Nanobody variants against an Acinetobacter Immunity 22 family protein

Target, Immunity 22 family protein (possibly one domain of it): MSFKTKLHLWLGLTEISEQEYWDYFDDSEGLPKFCKEVGLDWLDQDFMGYHFDKEVDDLKFIIKETPEPEHHEKMLKDCLEKGINKANAMFYYWGDDPIKVSKDKKYNTLTYIGEYEWD

Starting nanobody, numbered sequentially along the chain: EVQLVESGGGVVQPGGSLRLSCAASGFTLGDNVSYWYRQAAGIERELIASIKTSGKTKYVKSVKGRFTISRDNSENTMYLQMNSLRAEDTGLYYCATKINSKERLRTTFHWGQGTLVTVSS

Structure prediction before any mutation:
Amino acid sequence: MSFKTKLHLWLGLTEISEQEYWDYFDDSEGLPKFCKEVGLDWLDQDFMGYHFDKEVDDLKFIIKETPEPEHHEKMLKDCLEKGINKANAMFYYWGDDPIKVSKDKKYNTLTYIGEYEWD
Amino acid sequence: EVQLVESGGGVVQPGGSLRLSCAASGFTLGDNVSYWYRQAAGIERELIASIKTSGKTKYVKSVKGRFTISRDNSENTMYLQMNSLRAEDTGLYYCATKINSKERLRTTFHWGQGTLVTVSS
Repeated sequence: MSFKTKLHLWLGLTEISEQEYWDYFDDSEGLPKFCKEVGLDWLDQDFMGYHFDKEVDDLKFIIKETPEPEHHEKMLKDCLEKGINKANAMFYYWGDDPIKVSKDKKYNTLTYIGEYEWD
Repeated sequence: EVQLVESGGGVVQPGGSLRLSCAASGFTLGDNVSYWYRQAAGIERELIASIKTSGKTKYVKSVKGRFTISRDNSENTMYLQMNSLRAEDTGLYYCATKINSKERLRTTFHWGQGTLVTVSS
């Protein structure tokens, strides 16, 4: 039985600082806050992607940085359906291990957009 | 400067084989996750294979068992061995590398120019 890789996407407009954004993923003093919130025992940077920069009104500029181009249109549609039409931040977890995500909870102040399977 | 250059594409008959190369410069290929993508005309680029920093590989179902991604760290080069090629494998093949930068709080993808593979009788 093969494990399926899923990309979990968070995106939105946030007012936190660069330092606050990174602190969520920092492992220098133990298990990162991200890992605690999603039930991971350690953070593998191979599974992560990050974006924190200027606000954009065209989400495609941020979404295009995800590794699954075949899902970019669906990702954009999912963002718009959640009322997100501008953003300055995003991160993703693209791994084989299951994670626990509460759909109504903010993670690093960002909105959970959805999961996208790589076949 | 980060640079990826693909080579090895060409015309081949169904059932044939090709080996694609992706030469990297400006960064260490073995320290980053790298990928092969392909793009058929009129379709979005699709991820078909990955190789992690650990050397672990993954493939999409349509190529599993026929294609093999590999990496030679001493030559800073990644490969895609493609066997049992089919007409639906025709397309432009890209290598890509995901680079995480703590200083820029950003993950960037770096792409090669692509190499064309045509499978026709």

All structures and effects on binding described here were computed, and none was measured in a laboratory.

The first variant made two swaps in the binder's CDR3, Lys102 to Tyr and Leu105 to Tyr. Lys102 had rested against target Trp22, while Leu105 had lain against target Glu18, Trp22 and Phe52. In this binder, the pair was not predicted to alter binding appreciably. Tyr105 kept a backbone hydrogen bond with Phe52 but no longer packed against it, Tyr102 only grazed Trp22, and binder Arg106 lost its salt bridge to target Glu65. The rings seemed to be tolerated without adding anything, and the starting design remained the incumbent.

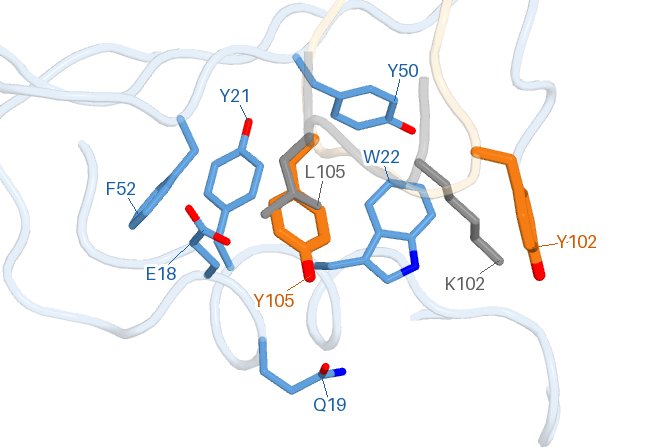
Leu105 to Tyr and Lys102 to Tyr near target Glu18, Trp22 and Phe52, with old side chains gray, new ones orange and target residues blue. In every panel, a dashed line is a polar contact in that particular model; the discussion ignores those that don't recur across predictions.

Next came Lys58 to Trp in CDR2 and Phe109 to His in CDR3. Lys58 had formed a salt bridge with target Asp96 and leaned on target Trp118, and Phe109 had touched target Pro67. As a result of these swaps, predicted affinity fell sharply. The variant could not be placed reliably on the target. Tryptophan cannot replace lysine's charge, which may have mattered, but neither swap was tested alone.

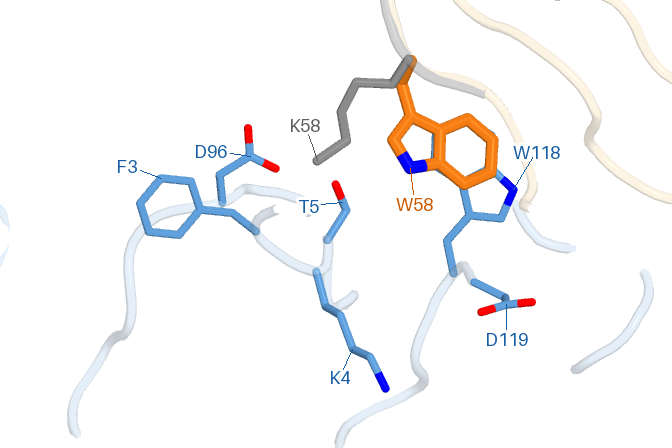
Lys58 to Trp, overlaid on the incumbent's pose, near target Asp96 and Trp118.

Leu105 to Thr and Thr107 to Val both fell in CDR3. Leu105 had covered the target patch around Trp22 and Phe52, and Thr107 had lain over target Gly49 and Tyr50, hydrogen bonding to the Tyr50 backbone. The binder bearing these swaps was predicted to underperform the incumbent by a wide margin. No dependable complex emerged. A smaller nonpolar surface at 105 and a missing hydroxyl at 107 could each have loosened the loop from this target strand.

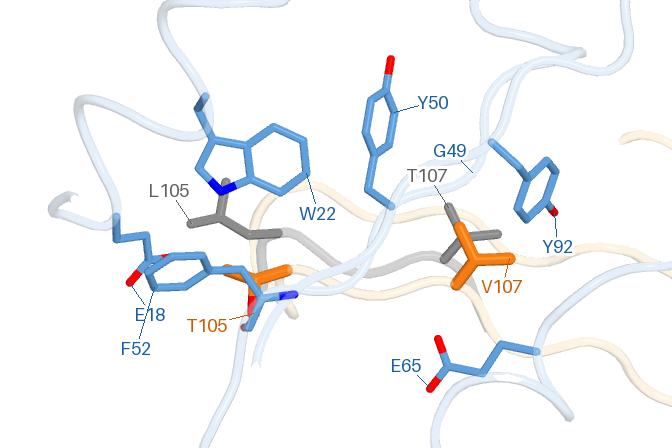
Leu105 to Thr and Thr107 to Val beside target Trp22, Gly49, Tyr50 and Phe52.

Another variant combined Tyr35 to Gln in CDR1 with Arg104 to Pro in CDR3. Tyr35 had packed against target Trp94, whereas Arg104 had only brushed target Phe52. Following these swaps, the nanobody was expected to bind far less tightly. Its placement was uncertain. Loss of aromatic packing and proline's restriction of the backbone were both plausible causes.

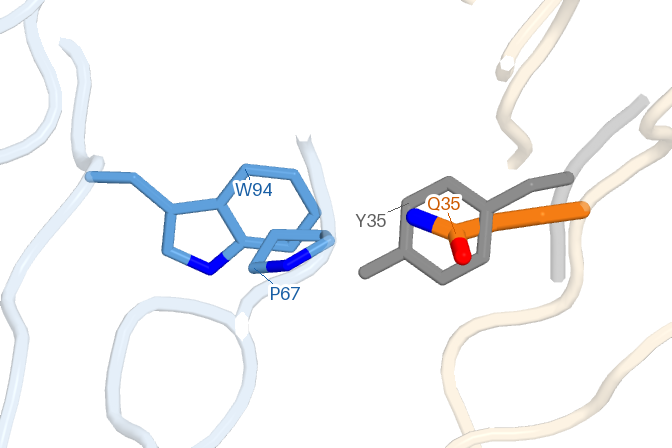
Tyr35 to Gln beside target Pro67 and Trp94.

Lys58 to Phe was then paired with Thr107 to Val. The lysine had met target Asp96 and Trp118, and the threonine had bonded to the backbone of target Tyr50. Relative to the incumbent, the pair was predicted to be strongly detrimental. The model gave no trustworthy contacts. Both swaps removed a polar group from a polar interaction, and added nonpolar surface apparently did not compensate.

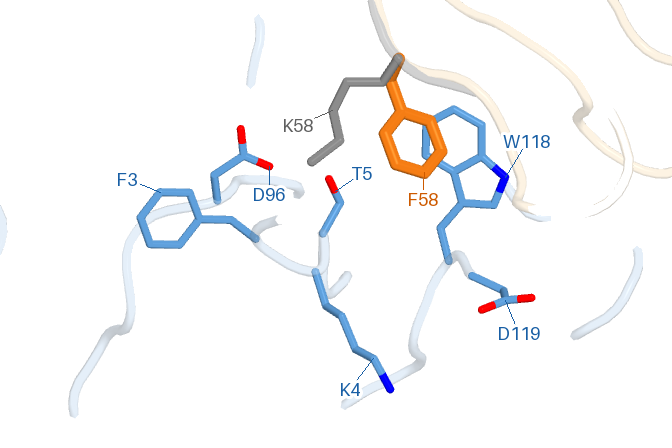
Lys58 to Phe, overlaid on the incumbent's pose, near target Asp96 and Trp118.

Phe109 to Leu was tried alone, replacing the CDR3 ring that had rested on target Pro67. In this binder, the swap boosted predicted binding. Leu109 made no consistent target contact in this model. Elsewhere, binder Lys61 gained a backbone hydrogen bond to target Asp119, while binder Val60 stopped packing against that residue. A smaller side chain may have let the loop settle better, though the contacts did not clearly explain the gain. The variant became the incumbent, and Leu109 was carried forward.

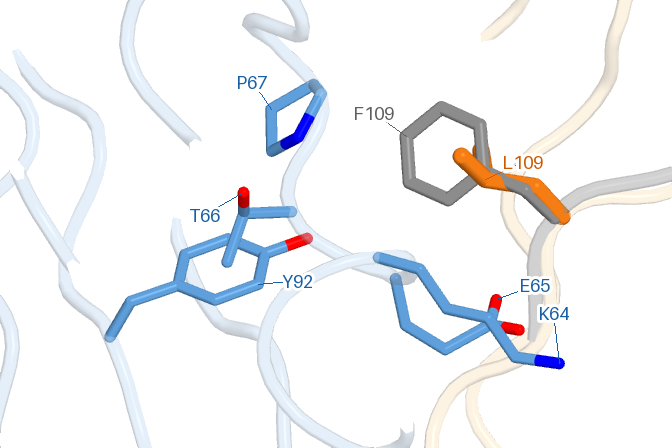
Phe109 to Leu near target Glu65, Thr66 and Pro67.

Thr53 to Val changed a CDR2 residue that had packed against target Asp46 and hydrogen bonded to it through both backbone and side chain. As a result of the swap, computed affinity decreased greatly. Val53 kept the packing and the backbone bond, but the side-chain bond was gone. Binder Asn100 also lost its hydrogen bonds to target Gln45, and binder Lys61 its backbone bond to target Asp119. Valine has nearly threonine's shape, so the hydroxyl facing the aspartate was probably what mattered.

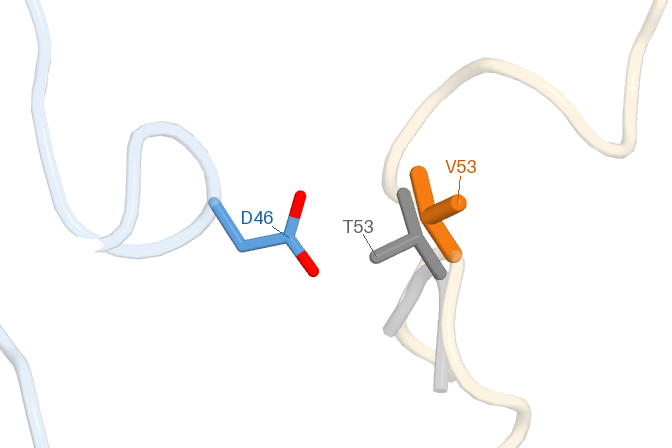
Thr53 to Val beside target Asp46.

Ser54 to Asp in CDR2 came with Asn100 to Lys in CDR3. Ser54 had just reached target Asp46. Asn100 had hydrogen bonded to target Gln45 and the backbone of target Met48, and had packed against target Tyr50. The binder bearing both swaps fell far short of the incumbent in the prediction. It had no well-defined bound position. Lysine may have been too long for asparagine's close bonding to the backbone, though this variant could not separate the two swaps.

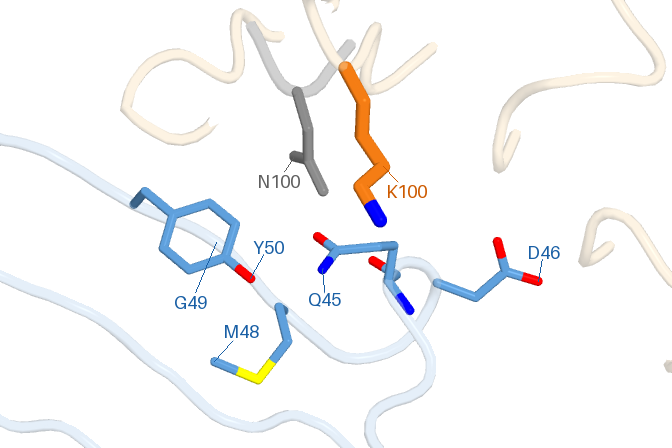
Asn100 to Lys, overlaid on the incumbent's pose, near target Gln45, Met48 and Tyr50.

The next swaps were Asn32 to His in CDR1 and Tyr59 to Gln in CDR2. Asn32 had made no lasting target contact, and Tyr59 had only skimmed target Trp118. Following these swaps, the nanobody was expected to bind more tightly. The new residues were no more engaged than the old. Framework Tyr37 of the binder gained packing against target Pro67, and binder Lys61 lost its backbone bond to target Asp119. The benefit was presumably indirect and could not be assigned to either swap. Both joined Leu109 in the new incumbent.

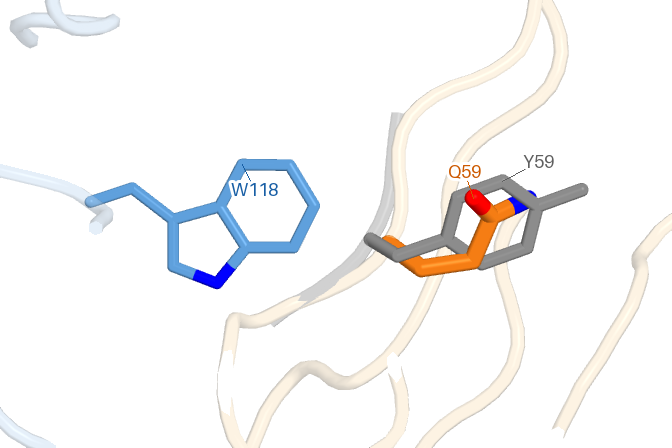
Tyr59 to Gln beside target Trp118.

Ser54 to Asp returned, now with Lys56 to Gly, also in CDR2. Ser54 had lightly touched target Asp46, and Lys56 had no regular partner on the target. Relative to the incumbent, the pair was predicted to be beneficial. Asp54 stayed marginal and Gly56 made no steady contact, but binder Lys52 gained a salt bridge to target Asp44, and binder Lys61 packed against target Asp119. Aspartate and glycine both suit tight turns, so together they may have helped the loop present Lys52. This variant became the incumbent, with both swaps retained.

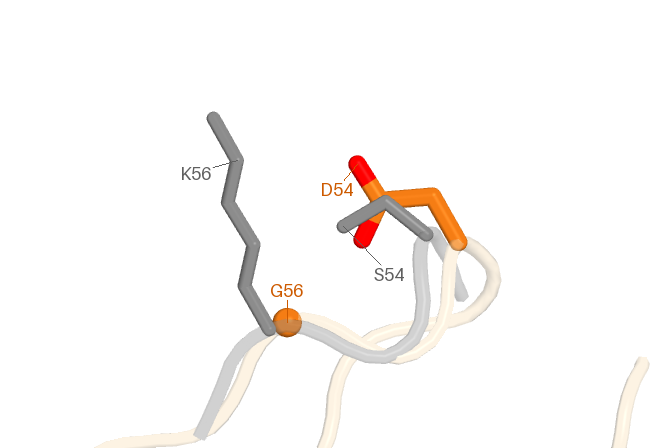
Ser54 to Asp and Lys56 to Gly, with no target residue near enough to be drawn.

Arg104 to Asn changed a CDR3 residue that had made only glancing contact with target Phe52. In this binder, the swap severely reduced predicted binding. No reliable complex was obtained, and so slight an original contact did not explain the loss. Arginine may have supported the loop's shape or supplied useful positive charge near an acidic surface, either of which would also fit the earlier proline variant.

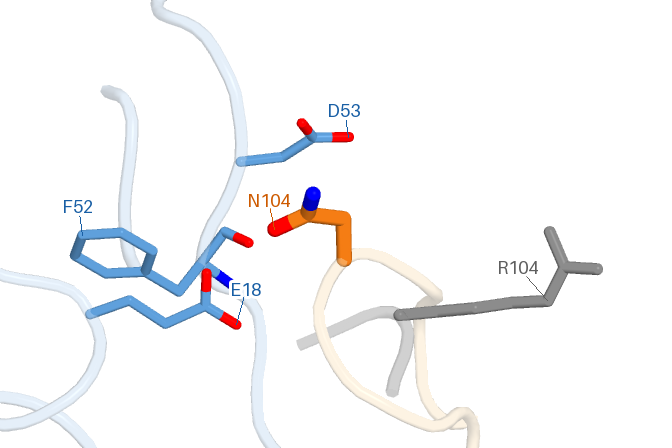
Arg104 to Asn near target Glu18, Phe52 and Asp53.

Lys98 to His and Thr107 to Asn followed, both in CDR3. Lys98 had hydrogen bonded to the target backbone at Asp46 and Met48, and Thr107 had done so at Tyr50 while resting on target Gly49. As a result of these swaps, modelled affinity dropped steeply. The binding geometry was left unresolved. Both replacements can form hydrogen bonds, but histidine lacks lysine's reach and is mostly uncharged, and asparagine holds its polar group farther out than threonine. Polarity alone was probably not enough.

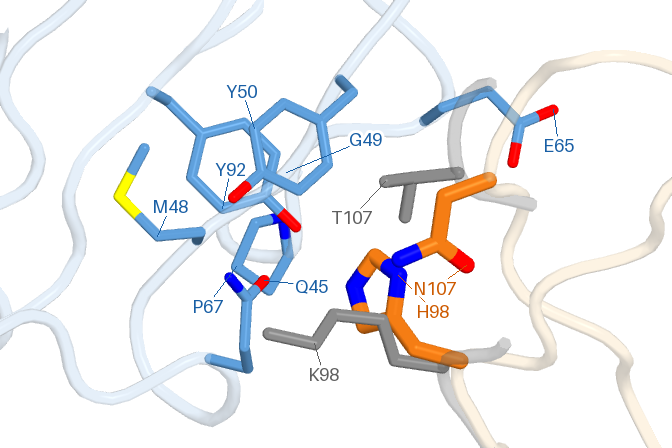
Lys98 to His and Thr107 to Asn, overlaid on the incumbent's pose, near target Met48, Gly49 and Tyr50.

Asn100 to Pro was combined with Thr107 to Ile. Asn100 had bonded to the target backbone at Gln45 and Met48, and Thr107 at Tyr50. The binder bearing these swaps was computed to underperform the incumbent badly. Its contacts could not be read with confidence. Neither new side chain can donate a hydrogen bond, so either could have weakened the hold of CDR3 on the target backbone.

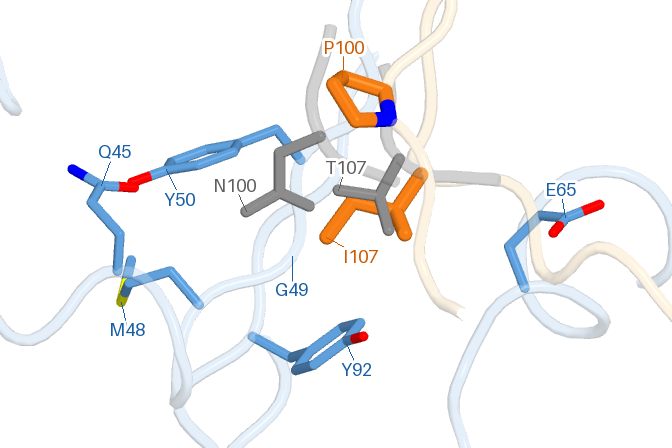
Thr107 to Ile and Asn100 to Pro, overlaid on the incumbent's pose, near target Gln45, Met48, Gly49 and Tyr50.

Gly30 to Ser in CDR1 accompanied Lys102 to Arg in CDR3. Gly30 had no consistent target contact, and Lys102 had lain against target Trp22. Following these swaps, the nanobody was expected to bind about as tightly as the incumbent. Ser30 found no steady partner, and Arg102 only brushed Trp22. As with tyrosine earlier, loosening this contact seemed to cost little. Neither swap was kept.

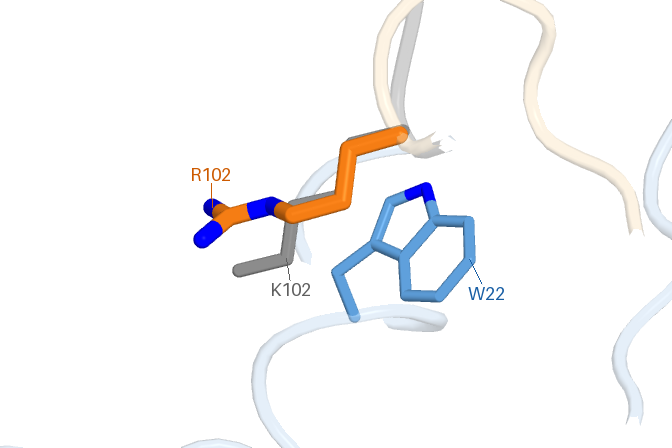
Lys102 to Arg beside target Trp22.

Asn100 to Lys was then made alone, at the CDR3 residue that had linked the backbones of target Gln45 and Met48 and touched target Tyr50. Relative to the incumbent, it was predicted to be highly detrimental. The nanobody had no convincing position on the target. This swap was thus sufficient for a large loss, probably because a long, charged chain could not reproduce the compact amide's hydrogen bonds.

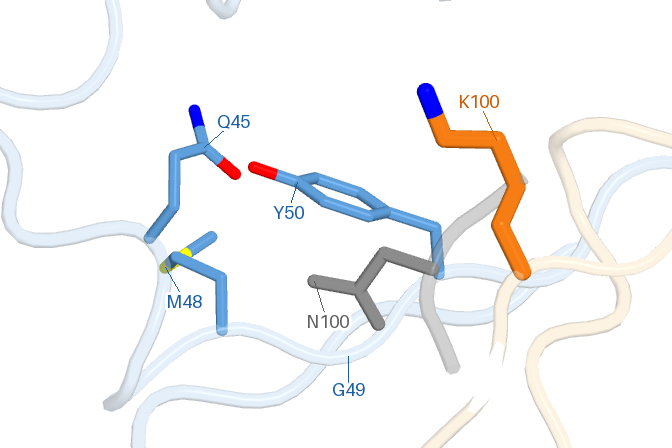
Asn100 to Lys, superimposed on the incumbent's pose, with target Gln45, Met48, Gly49 and Tyr50.

Val33 to His replaced a small CDR1 side chain that had sat against target Asp46. In this binder, the swap greatly reduced modelled binding. No secure arrangement was found. The larger, polar ring may have crowded Asp46, which binder Thr53 and Lys98 also engaged.

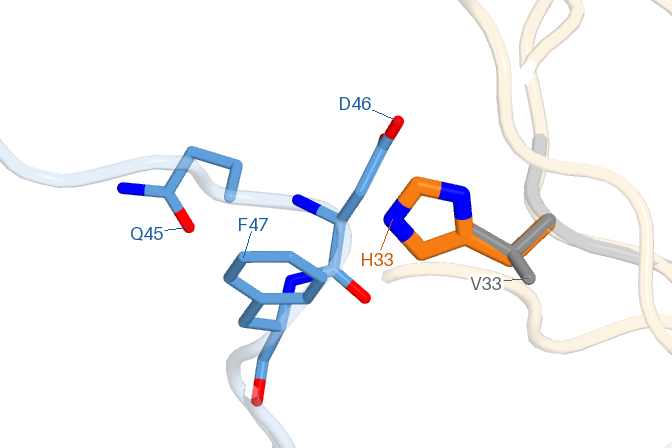
Val33 to His, overlaid on the incumbent's pose, near target Gln45, Asp46 and Phe47.

Asn100 to Phe was paired with Arg104 to Asn in CDR3. Asn100 had bonded to the target backbone at Gln45 and Met48, and Arg104 had grazed target Phe52. As a result of the pair, predicted affinity decreased sharply. The complex was too uncertain to interpret. Phenylalanine could not supply the amide's hydrogen bonds, but Asn104 had already caused a large loss alone, so the ring's share was unknown.

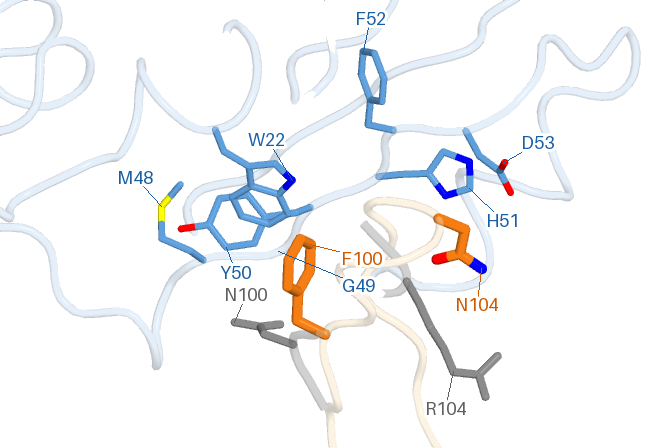
Asn100 to Phe and Arg104 to Asn, overlaid on the incumbent's pose, near target Met48, Tyr50 and Phe52.

The best design overall carried Asn32 to His, Ser54 to Asp, Lys56 to Gly, Tyr59 to Gln and Phe109 to Leu, and it was predicted to bind far better than the start.

Final sequence: EVQLVESGGGVVQPGGSLRLSCAASGFTLGDHVSYWYRQAAGIERELIASIKTDGGTKQVKSVKGRFTISRDNSENTMYLQMNSLRAEDTGLYYCATKINSKERLRTTLHWGQGTLVTVSS

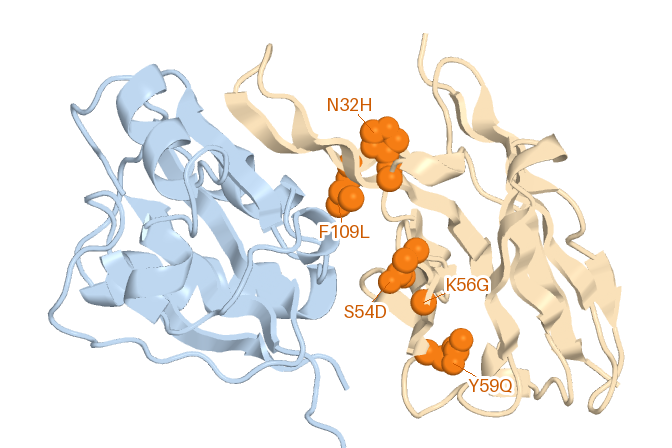
The whole final complex, with the target pale blue, the binder pale orange and side chains that differ from the start as orange spheres.

The predictions favored a binder whose CDR3 hydrogen bonded to the target backbone between Gln45 and Phe52. That meant a long amine donor at binder position 98, a compact amide at 100 and a small hydroxyl side chain at 107, with Leu105 covering target Trp22 and Phe52. Of these, only Asn100 was tested alone, although every variant that replaced Thr107 fared much worse. Around target Asp46, they favored a small nonpolar residue at binder position 33 and threonine's hydroxyl at 53. Binder Arg104 was also worth keeping despite its slight contact.

In the final model, binder Lys52, Lys58 and Arg106 paired with target Asp44, Asp96 and Asp53, respectively, while binder Tyr35, Tyr37 and Leu47 covered the target's Pro67, Pro69, Trp94 and Trp118. The predicted gains came from the margins of this network: leucine in place of phenylalanine at 109, which ended up against target Glu65, and the pairs His32 with Gln59 and Asp54 with Gly56. Binder positions 30 and 102 appeared tolerant. The predictions argued against adding bulk at 33 or 100, removing the hydroxyl at 53 and, on the evidence of paired swaps only, trading Lys58 for an aromatic ring or Thr107 for a nonpolar side chain.